# Changing a minibinder against an acyl-CoA thioester hydrolase

The target was an acyl-CoA thioester hydrolase from Pseudomonadota.

Target sequence: MQDQVQPTDPAATAWDFQNPFTLTVAPEPADIDGLGHTNNAVYVRWCEAIGWAHSEALGLSLQDWQRLDRAVAIRRGEYDYLLPSAQGDALTLGTWITASDGKLTMERRFQLLRPRDGAVIMRGRWQLVCIEISSGRPRRLPPEFLQVYGPAMVAGGAP

Starting binder sequence: GLRVVTELDFDDDYDLSKLADMTDEELMEFFRTNGDESGGITFKEKVDSDDDRFSVNADDFLREFVRQYRRVLALFKAHLERRRQ

Co-folded model of the target and the binder:
Amino acid sequence: MQDQVQPTDPAATAWDFQNPFTLTVAPEPADIDGLGHTNNAVYVRWCEAIGWAHSEALGLSLQDWQRLDRAVAIRRGEYDYLLPSAQGDALTLGTWITASDGKLTMERRFQLLRPRDGAVIMRGRWQLVCIEISSGRPRRLPPEFLQVYGPAMVAGGAP
Amino acid sequence: GLRVVTELDFDDDYDLSKLADMTDEELMEFFRTNGDESGGITFKEKVDSDDDRFSVNADDFLREFVRQYRRVLALFKAHLERRRQ
Repeated sequence: MQDQVQPTDPAATAWDFQNPFTLTVAPEPADIDGLGHTNNAVYVRWCEAIGWAHSEALGLSLQDWQRLDRAVAIRRGEYDYLLPSAQGDALTLGTWITASDGKLTMERRFQLLRPRDGAVIMRGRWQLVCIEISSGRPRRLPPEFLQVYGPAMVAGGAP
Repeated sequence: GLRVVTELDFDDDYDLSKLADMTDEELMEFFRTNGDESGGITFKEKVDSDDDRFSVNADDFLREFVRQYRRVLALFKAHLERRRQ
């Protein structure tokens, strides 16, 4: 199955930024709430999953975080839900690294599309802070994080 | 629409040792009460919804936060084991 939005997909022009890292997601029966919609916390789980998948694709793994004694933690998460989704929906989640001060912080954004009709289901934003795992204190982004995330960073929205 | 904001406040006195042996339920209760003021971690959640197409359970969001935080605690435990050698 495809990891990215295909050129023939009507939703291809609906991404907020260029070059999203994408995953296809769909709710399982256990994810459905009493209104017949995807439980809104499930989208957070998907954001966490794609964030990890993106970092691994870029070349940083949990083993790297452990070796470097550095992690990025979510200081603030913002989730805007525009439309509910339901069992049977096929959805494409996209993510980007959109900002960093080069020292301590990074920003990651998310957008969830329904390719069938081009609808935007949800947008997410994380403000991330680098921490030293051994002390739990904020600590400078190591060169290895900058080398991996810096080239991947997108600037300016698309379209 | 529905807007949810979660926020975790970190300061210099962040102390993973107090959290490392907690169960998921203990961590949820810890964060539900805005964390330990002396430990430098406070969790906050804001939900803004007047749209009846959406249903929100605050504990479900906290559970997802705890799941992610458990990864940080696992890295901390691995760090401690390296120090014992």

All structures and binding outcomes described here were predicted by computation, and none was measured.

## 1. p.Arg82Tyr

The starting binder served as the template. Its Arg82, in helix 3, only grazed target Gln66. Set against the template, the p.Arg82Tyr mutant was indistinguishable in predicted binding, and the change was not kept. Tyr82 found no lasting partner, suggesting that this position lay too far out to matter.

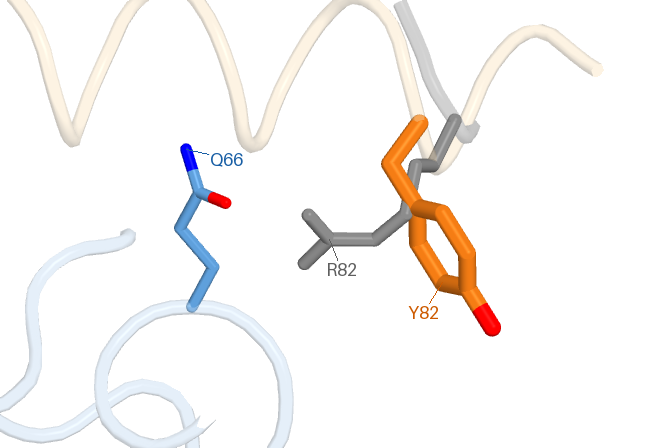
The p.Arg82Tyr change near target Gln66, with the old side chain in gray, the new one in orange and target residues in blue. Dashes in these pictures mark polar contacts in a single prediction; the text follows the consensus of the predictions, so the two can differ.

## 2. p.Phe61Tyr

Binder Phe61, in helix 3, nestled among target Asn40, Ala41, Val44 and Tyr81. With p.Phe61Tyr, predicted affinity was neither gained nor lost, and the template stood. Tyr61 kept the same neighbors and added a hydrogen bond to target Tyr81. Burying a hydroxyl group means stripping away its water, a cost that may have canceled the benefit of the bond.

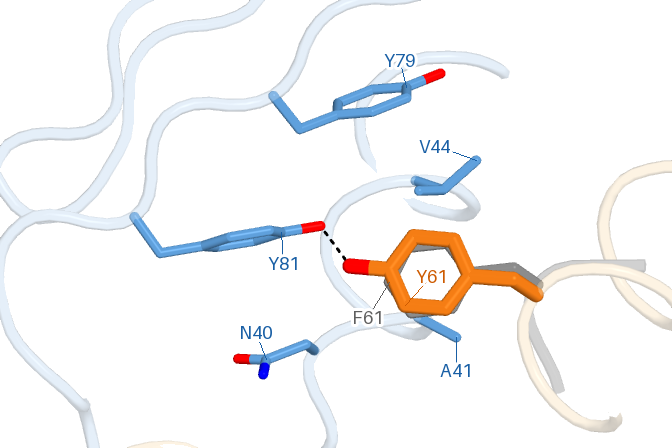
The p.Phe61Tyr change among target Asn40, Ala41, Val44, Tyr79 and Tyr81.

## 3. p.Leu8Glu + p.Asp60Leu + p.Phe76Gln

Binder Leu8, in strand 1, paired its backbone with target Arg75. In helix 3, Asp60 hydrogen-bonded to target Asn39, and Phe76 rested against target Ile133 and Ser134. Once the binder acquired all three changes, the modeled complex was far less stable, and the mutant was discarded.

No reliable binding arrangement emerged. Two hydrophobic side chains had become polar and a hydrogen-bonding one had become hydrophobic, so the damage could have come from any of them.

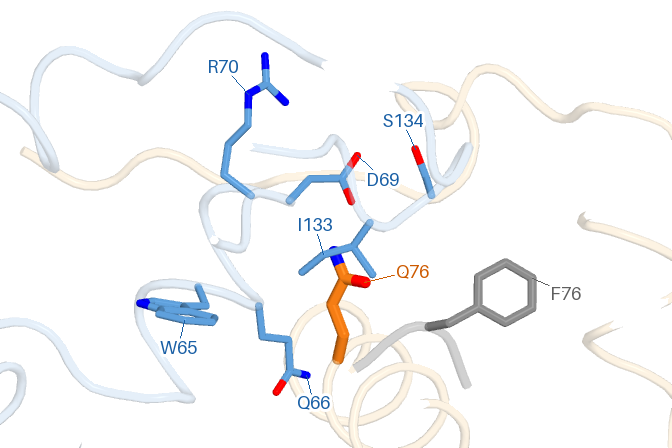
The p.Phe76Gln change near target Trp65, Gln66, Ile133 and Ser134, with the mutant overlaid on the template's pose.

## 4. p.Phe10Leu + p.Tyr14Val + p.Phe54Leu

Binder Phe10, in strand 1, covered target Ala73, Val129 and Ile131. In the binder's loops, Tyr14 brushed target Ser135, while Phe54 lay against target Tyr81, Leu83 and Pro84. The combination amounted to a downgrade in predicted binding and was dropped.

Leu10 reached only Ala73, Val14 remained marginal, and Leu54 kept the old partners while adding target Leu82. Poorer coverage of the hydrophobic Val129 and Ile131 was a plausible cause, although no change was tested alone.

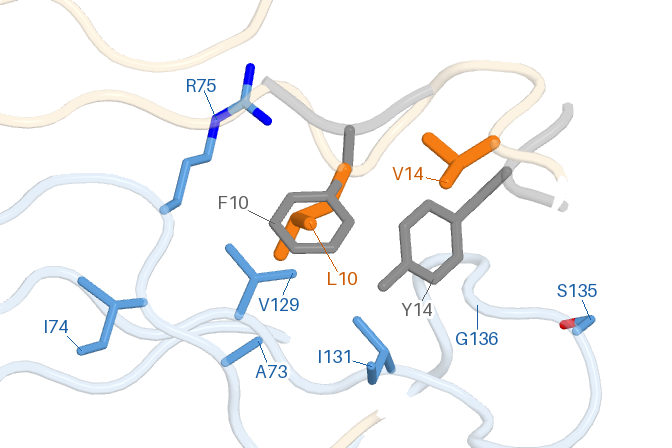
The p.Phe10Leu and p.Tyr14Val changes near target Ala73, Val129, Ile131 and Ser135.

## 5. p.Asp11Arg + p.Phe54Glu + p.Arg71Gln

Binder Asp11, in a loop, skimmed target Pro138. Phe54 occupied the patch formed by target Tyr81, Leu83 and Pro84, and Arg71, in helix 3, leaned on target Trp52. The computed effect on binding was strongly unfavorable, and the template was retained.

The mutant could not be placed on the target with confidence. A charged Glu54 facing a hydrophobic patch was a natural suspect, but the other two changes could also have contributed.

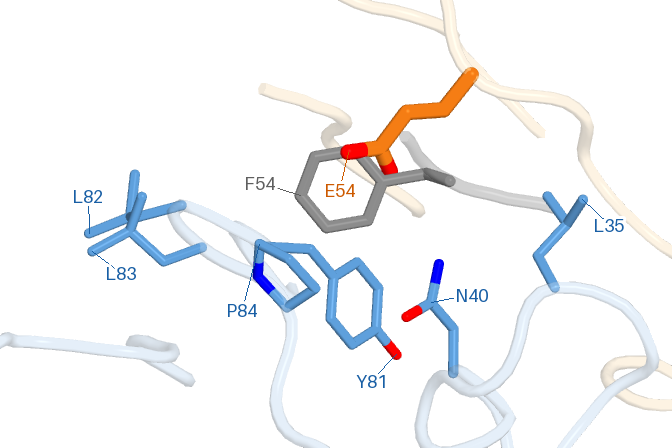
The p.Phe54Glu change near target Tyr81, Leu82, Leu83 and Pro84.

## 6. p.Asp9Pro

Binder Asp9, in strand 1, formed a salt bridge with target Arg75. Compared with the template, the p.Asp9Pro mutant showed inferior predicted binding and was set aside.

Pro9 made no persistent contact, although binder Glu7 picked up a salt bridge to Arg75. Proline lacks an amide hydrogen and restricts the backbone, so it may have strained the strand that paired with the target, in addition to removing a charge.

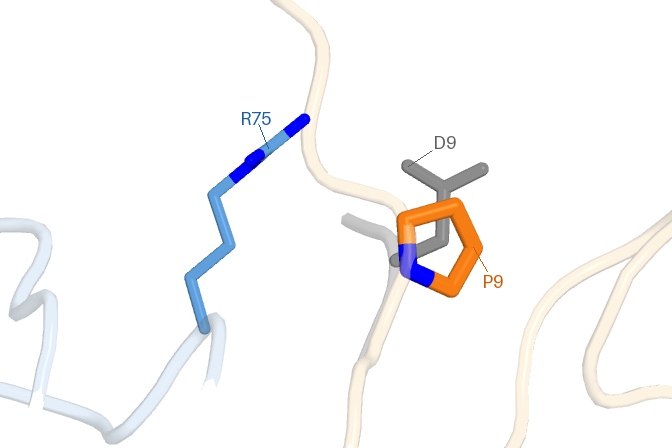
The p.Asp9Pro change beside target Arg75.

## 7. p.Arg53Trp

Binder Arg53, in a loop, touched target His37 and Pro84, and its backbone hydrogen-bonded to His37. As a result of p.Arg53Trp, predicted affinity was lost, and the change went no further.

Trp53 touched the same residues and also target Leu83, but the hydrogen bond disappeared. The bulky ring may have shifted the loop, giving up a well-aligned polar bond for less useful surface contact.

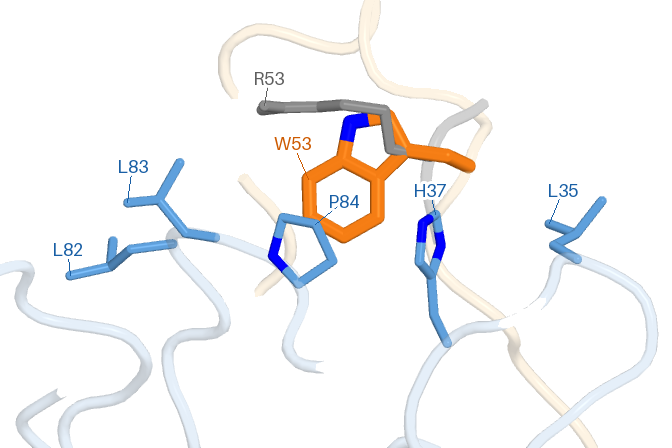
The p.Arg53Trp change near target His37, Leu83 and Pro84.

## 8. p.His79Ala

Binder His79, late in helix 3, lay against target Ser134. With p.His79Ala, the complex was predicted to be about as stable as before, so the template stayed. Ala79 still reached Ser134, which suggested that the imidazole ring had added little.

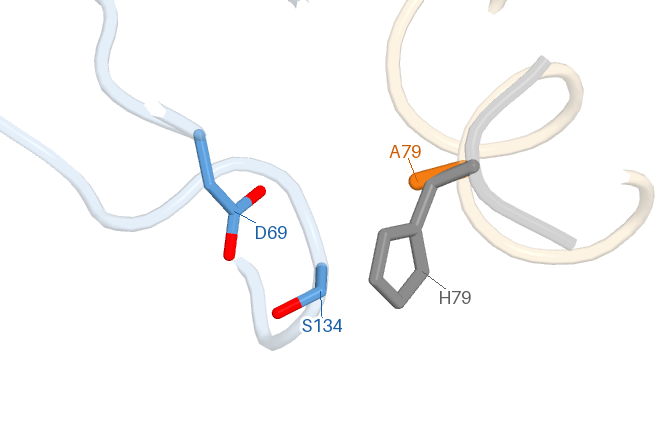
The p.His79Ala change near target Asp69 and Ser134.

## 9. p.Leu16Phe

Binder Leu16, in helix 1, made only glancing contact with target Ile133. The p.Leu16Phe change was an upgrade to predicted binding, and this mutant became the template.

Phe16 settled against target Ile131 and formed a backbone hydrogen bond with target Gly136. Elsewhere, binder Phe76 also reached Ile131, and binder Tyr69 hydrogen-bonded to the backbone of target Ile74. The larger ring probably filled unused hydrophobic space and helped seat the neighboring segments.

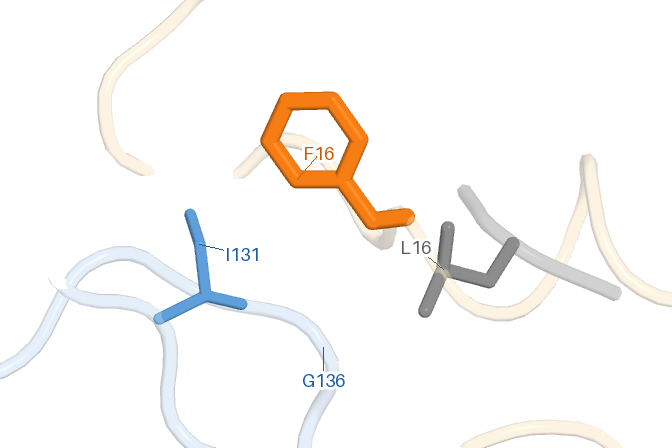
The p.Leu16Phe change near target Ile131 and Gly136, with the previous binder overlaid on the new pose.

## 10. p.Phe76Ile

In the new template, binder Phe76 in helix 3 contacted target Ile131, Ile133 and Gly136. The predicted effect of p.Phe76Ile on binding was favorable, and it was carried forward alongside Phe16.

Ile76 kept Ile133 and Gly136 but gave up Ile131. Binder Asp15 gained a salt bridge to target Arg137 and binder Gln68 reached target Ile74, while binder Arg67 lost its salt bridge to target Glu48. A smaller side chain that was still hydrophobic may have fitted better near Phe16, though these mixed shifts did not settle the cause.

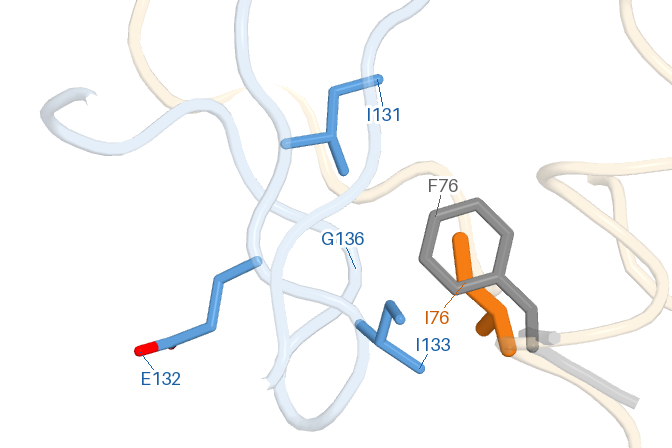
The p.Phe76Ile change near target Ile131, Glu132, Ile133 and Gly136.

## 11. p.Tyr14Trp + p.Gln68His + p.Arg71Tyr

Binder Tyr14 hovered at the edge of target Gly136, Arg137 and Pro138. In helix 3, Gln68 touched target Ile74, and Arg71 touched target Trp52 and Leu62. In predicted binding, the triple mutant could not be told apart from the template, and it was not adopted.

Trp14 stayed peripheral. His68 hydrogen-bonded to target Glu48 and the Ile74 backbone, while Tyr71 lay against target Trp52, Trp65 and Ala71 and bonded to the backbone of target Val72. The richer contacts brought no net benefit, perhaps because burying polar groups offset it.

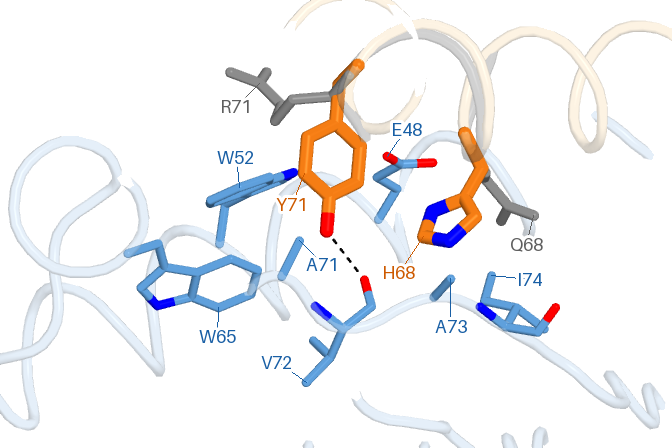
The p.Gln68His and p.Arg71Tyr changes near target Glu48, Trp52, Trp65, Val72 and Ile74.

## 12. p.Asp12Ile

Binder Asp12, in a loop, had slight contact with target Pro138. The p.Asp12Ile change neither raised nor lowered predicted affinity and was left out. Ile12 reached target Leu104, but a hydrophobic contact at the rim was probably too exposed to contribute much.

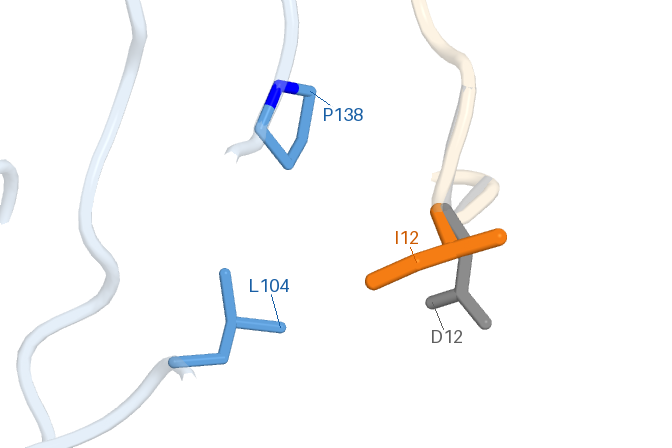
The p.Asp12Ile change near target Leu104 and Pro138.

## 13. p.Thr6Gln + p.Ser49Ile + p.Ser55Ile

Binder Thr6, in strand 1, paired its backbone with target Gly77, whereas Ser49, in strand 2, had no regular target partner. Ser55, in a loop, hydrogen-bonded to target Asp33 and, through its backbone, to target Asn40. With these changes the modeled complex became more stable, and all three entered the template.

Gln6 preserved the backbone pairing, and Ile49 stayed clear of the target. Ile55 kept the bond to Asn40 and replaced the one to Asp33 with close contact against target Asp33 and Leu35. This added hydrophobic coverage was the most visible explanation, but effects of Gln6 or Ile49 on the binder's own strands could not be excluded.

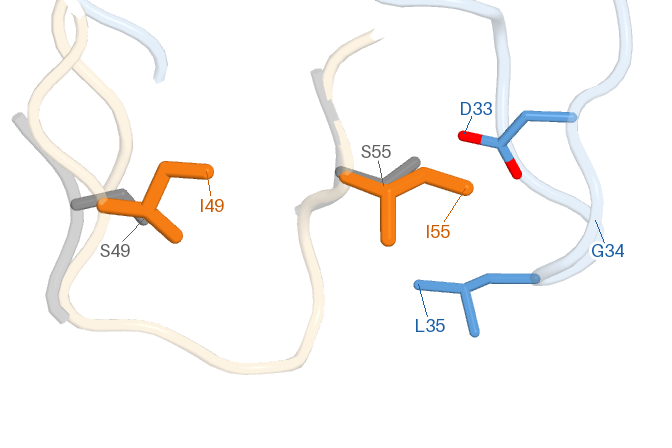
The p.Ser55Ile and p.Ser49Ile changes, shown with target Asp33, Gly34 and Leu35.

## 14. p.Arg83Tyr

Binder Arg83, at the end of helix 3, scarcely reached target Ser134. The p.Arg83Tyr change was neutral for predicted binding, and the template was unchanged. Tyr83 held no target contact, consistent with a helix tip that extended past the interface.

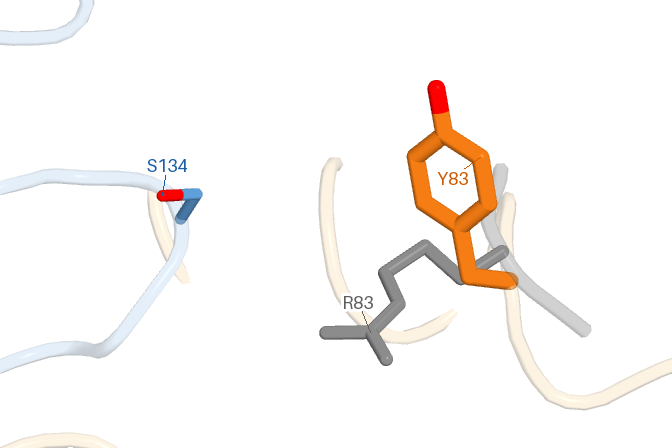
The p.Arg83Tyr change near target Ser134.

## 15. p.Phe61Glu

Binder Phe61 still sat among target Asn40, Ala41, Val44 and Tyr81. The effect of p.Phe61Glu on computed binding was severely unfavorable, and the mutant was rejected.

No dependable model of the complex was obtained. Because this change stood alone and tyrosine had been tolerated here, the site appeared to favor a large, uncharged ring. Glutamate would have left it underfilled and buried a charge without a partner.

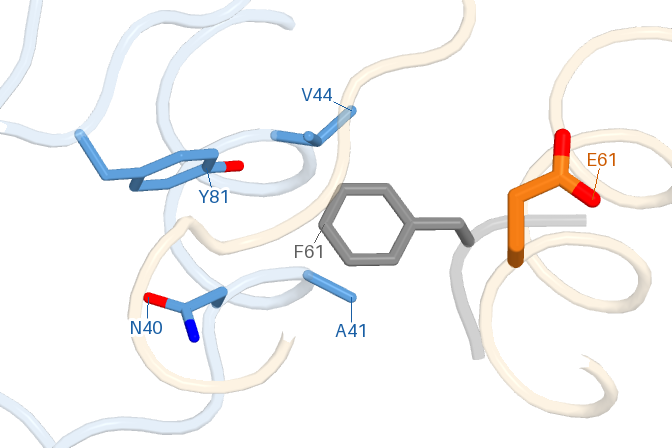
The p.Phe61Glu change among target Asn40, Ala41, Val44 and Tyr81, with the mutant overlaid on the template's pose.

## 16. p.His79Ala

Binder His79 continued to touch target Ser134, and p.His79Ala was now tested in the updated template. The mutant's predicted binding matched the template's, and histidine was retained. Ala79 touched target Ile133 instead, so the position seemed permissive in both backgrounds.

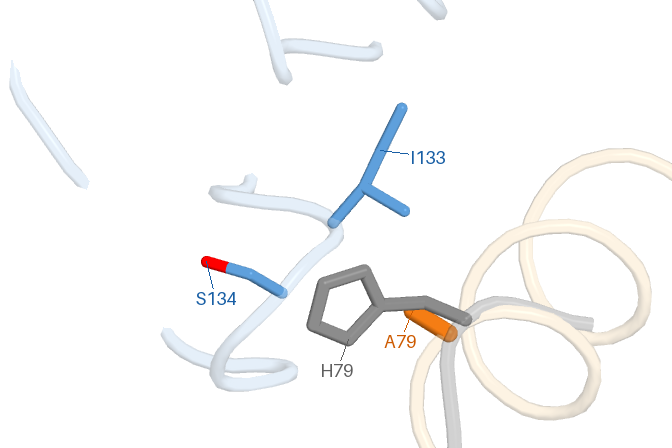
The p.His79Ala change near target Ile133 and Ser134.

## 17. p.Arg67Tyr

Binder Arg67, in helix 3, lay alongside target Arg45. Predicted affinity showed neither gain nor loss with p.Arg67Tyr, which was not taken up. Tyr67 rested against target Glu48 instead. Removing a positive charge next to Arg45 might have seemed helpful, but surrounding water may already have screened the repulsion.

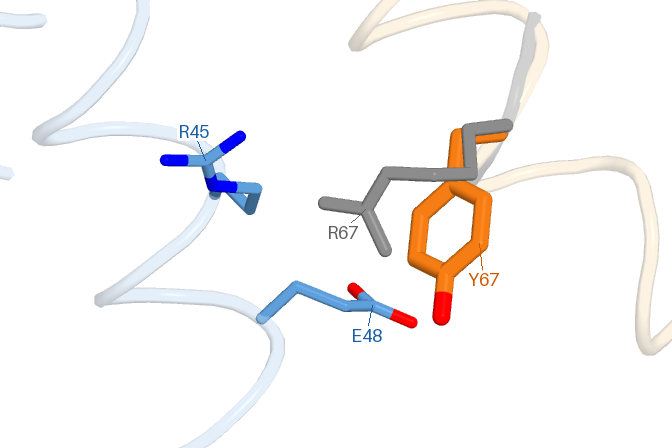
The p.Arg67Tyr change near target Arg45 and Glu48.

## The final binder and what the target favored

The best design was mutant 13, which carried p.Thr6Gln + p.Leu16Phe + p.Ser49Ile + p.Ser55Ile + p.Phe76Ile. It was predicted to bind far better than the starting binder, with a confidently modeled interface.

Final binder sequence: GLRVVQELDFDDDYDFSKLADMTDEELMEFFRTNGDESGGITFKEKVDIDDDRFIVNADDFLREFVRQYRRVLALIKAHLERRRQ

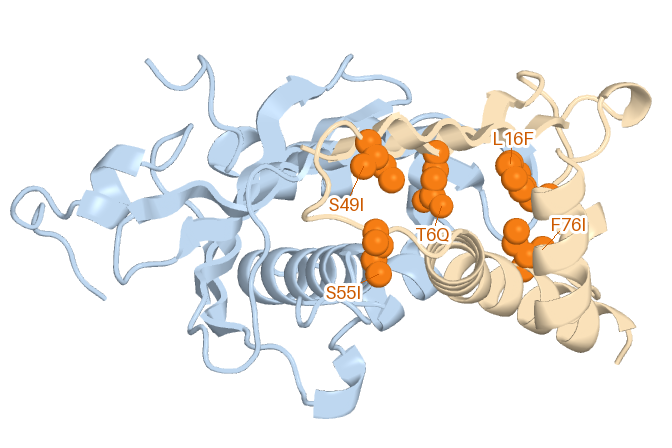
The whole final complex, with the target in pale blue, the binder in pale orange and side chains that differ from the start as orange spheres.

The predictions favored a regular strand whose backbone, at binder positions 2, 4, 6 and 8, paired with target Tyr81, Tyr79, Gly77 and Arg75. Complementary charges accompanied it: binder Arg3 met target Glu78 and Asp80, and binder Glu7 met target Arg76. Beyond the strand, binder Asp15 met target Arg137.

Hydrophobic side chains appeared to carry much of the remaining interface, with the clearest evidence at binder positions 61, 16 and 76. The models favored an uncharged aromatic ring at 61 against target Val44 and Tyr81, phenylalanine over leucine at 16 against target Ile131, and isoleucine over phenylalanine at 76 against target Ile133. Combined changes gave more tentative support to binder Phe10 near target Val129, a hydrophobic residue at 54 against target Leu83 and Pro84, and Ile55 against target Leu35.

The predictions argued against charge in the hydrophobic sites, proline within the pairing strand, and tryptophan at binder position 53, where the backbone bonded to target His37. Changes at the rim, at binder positions 12, 67, 79, 82 and 83, made little difference, and extra hydrogen bonds did not by themselves improve predicted binding.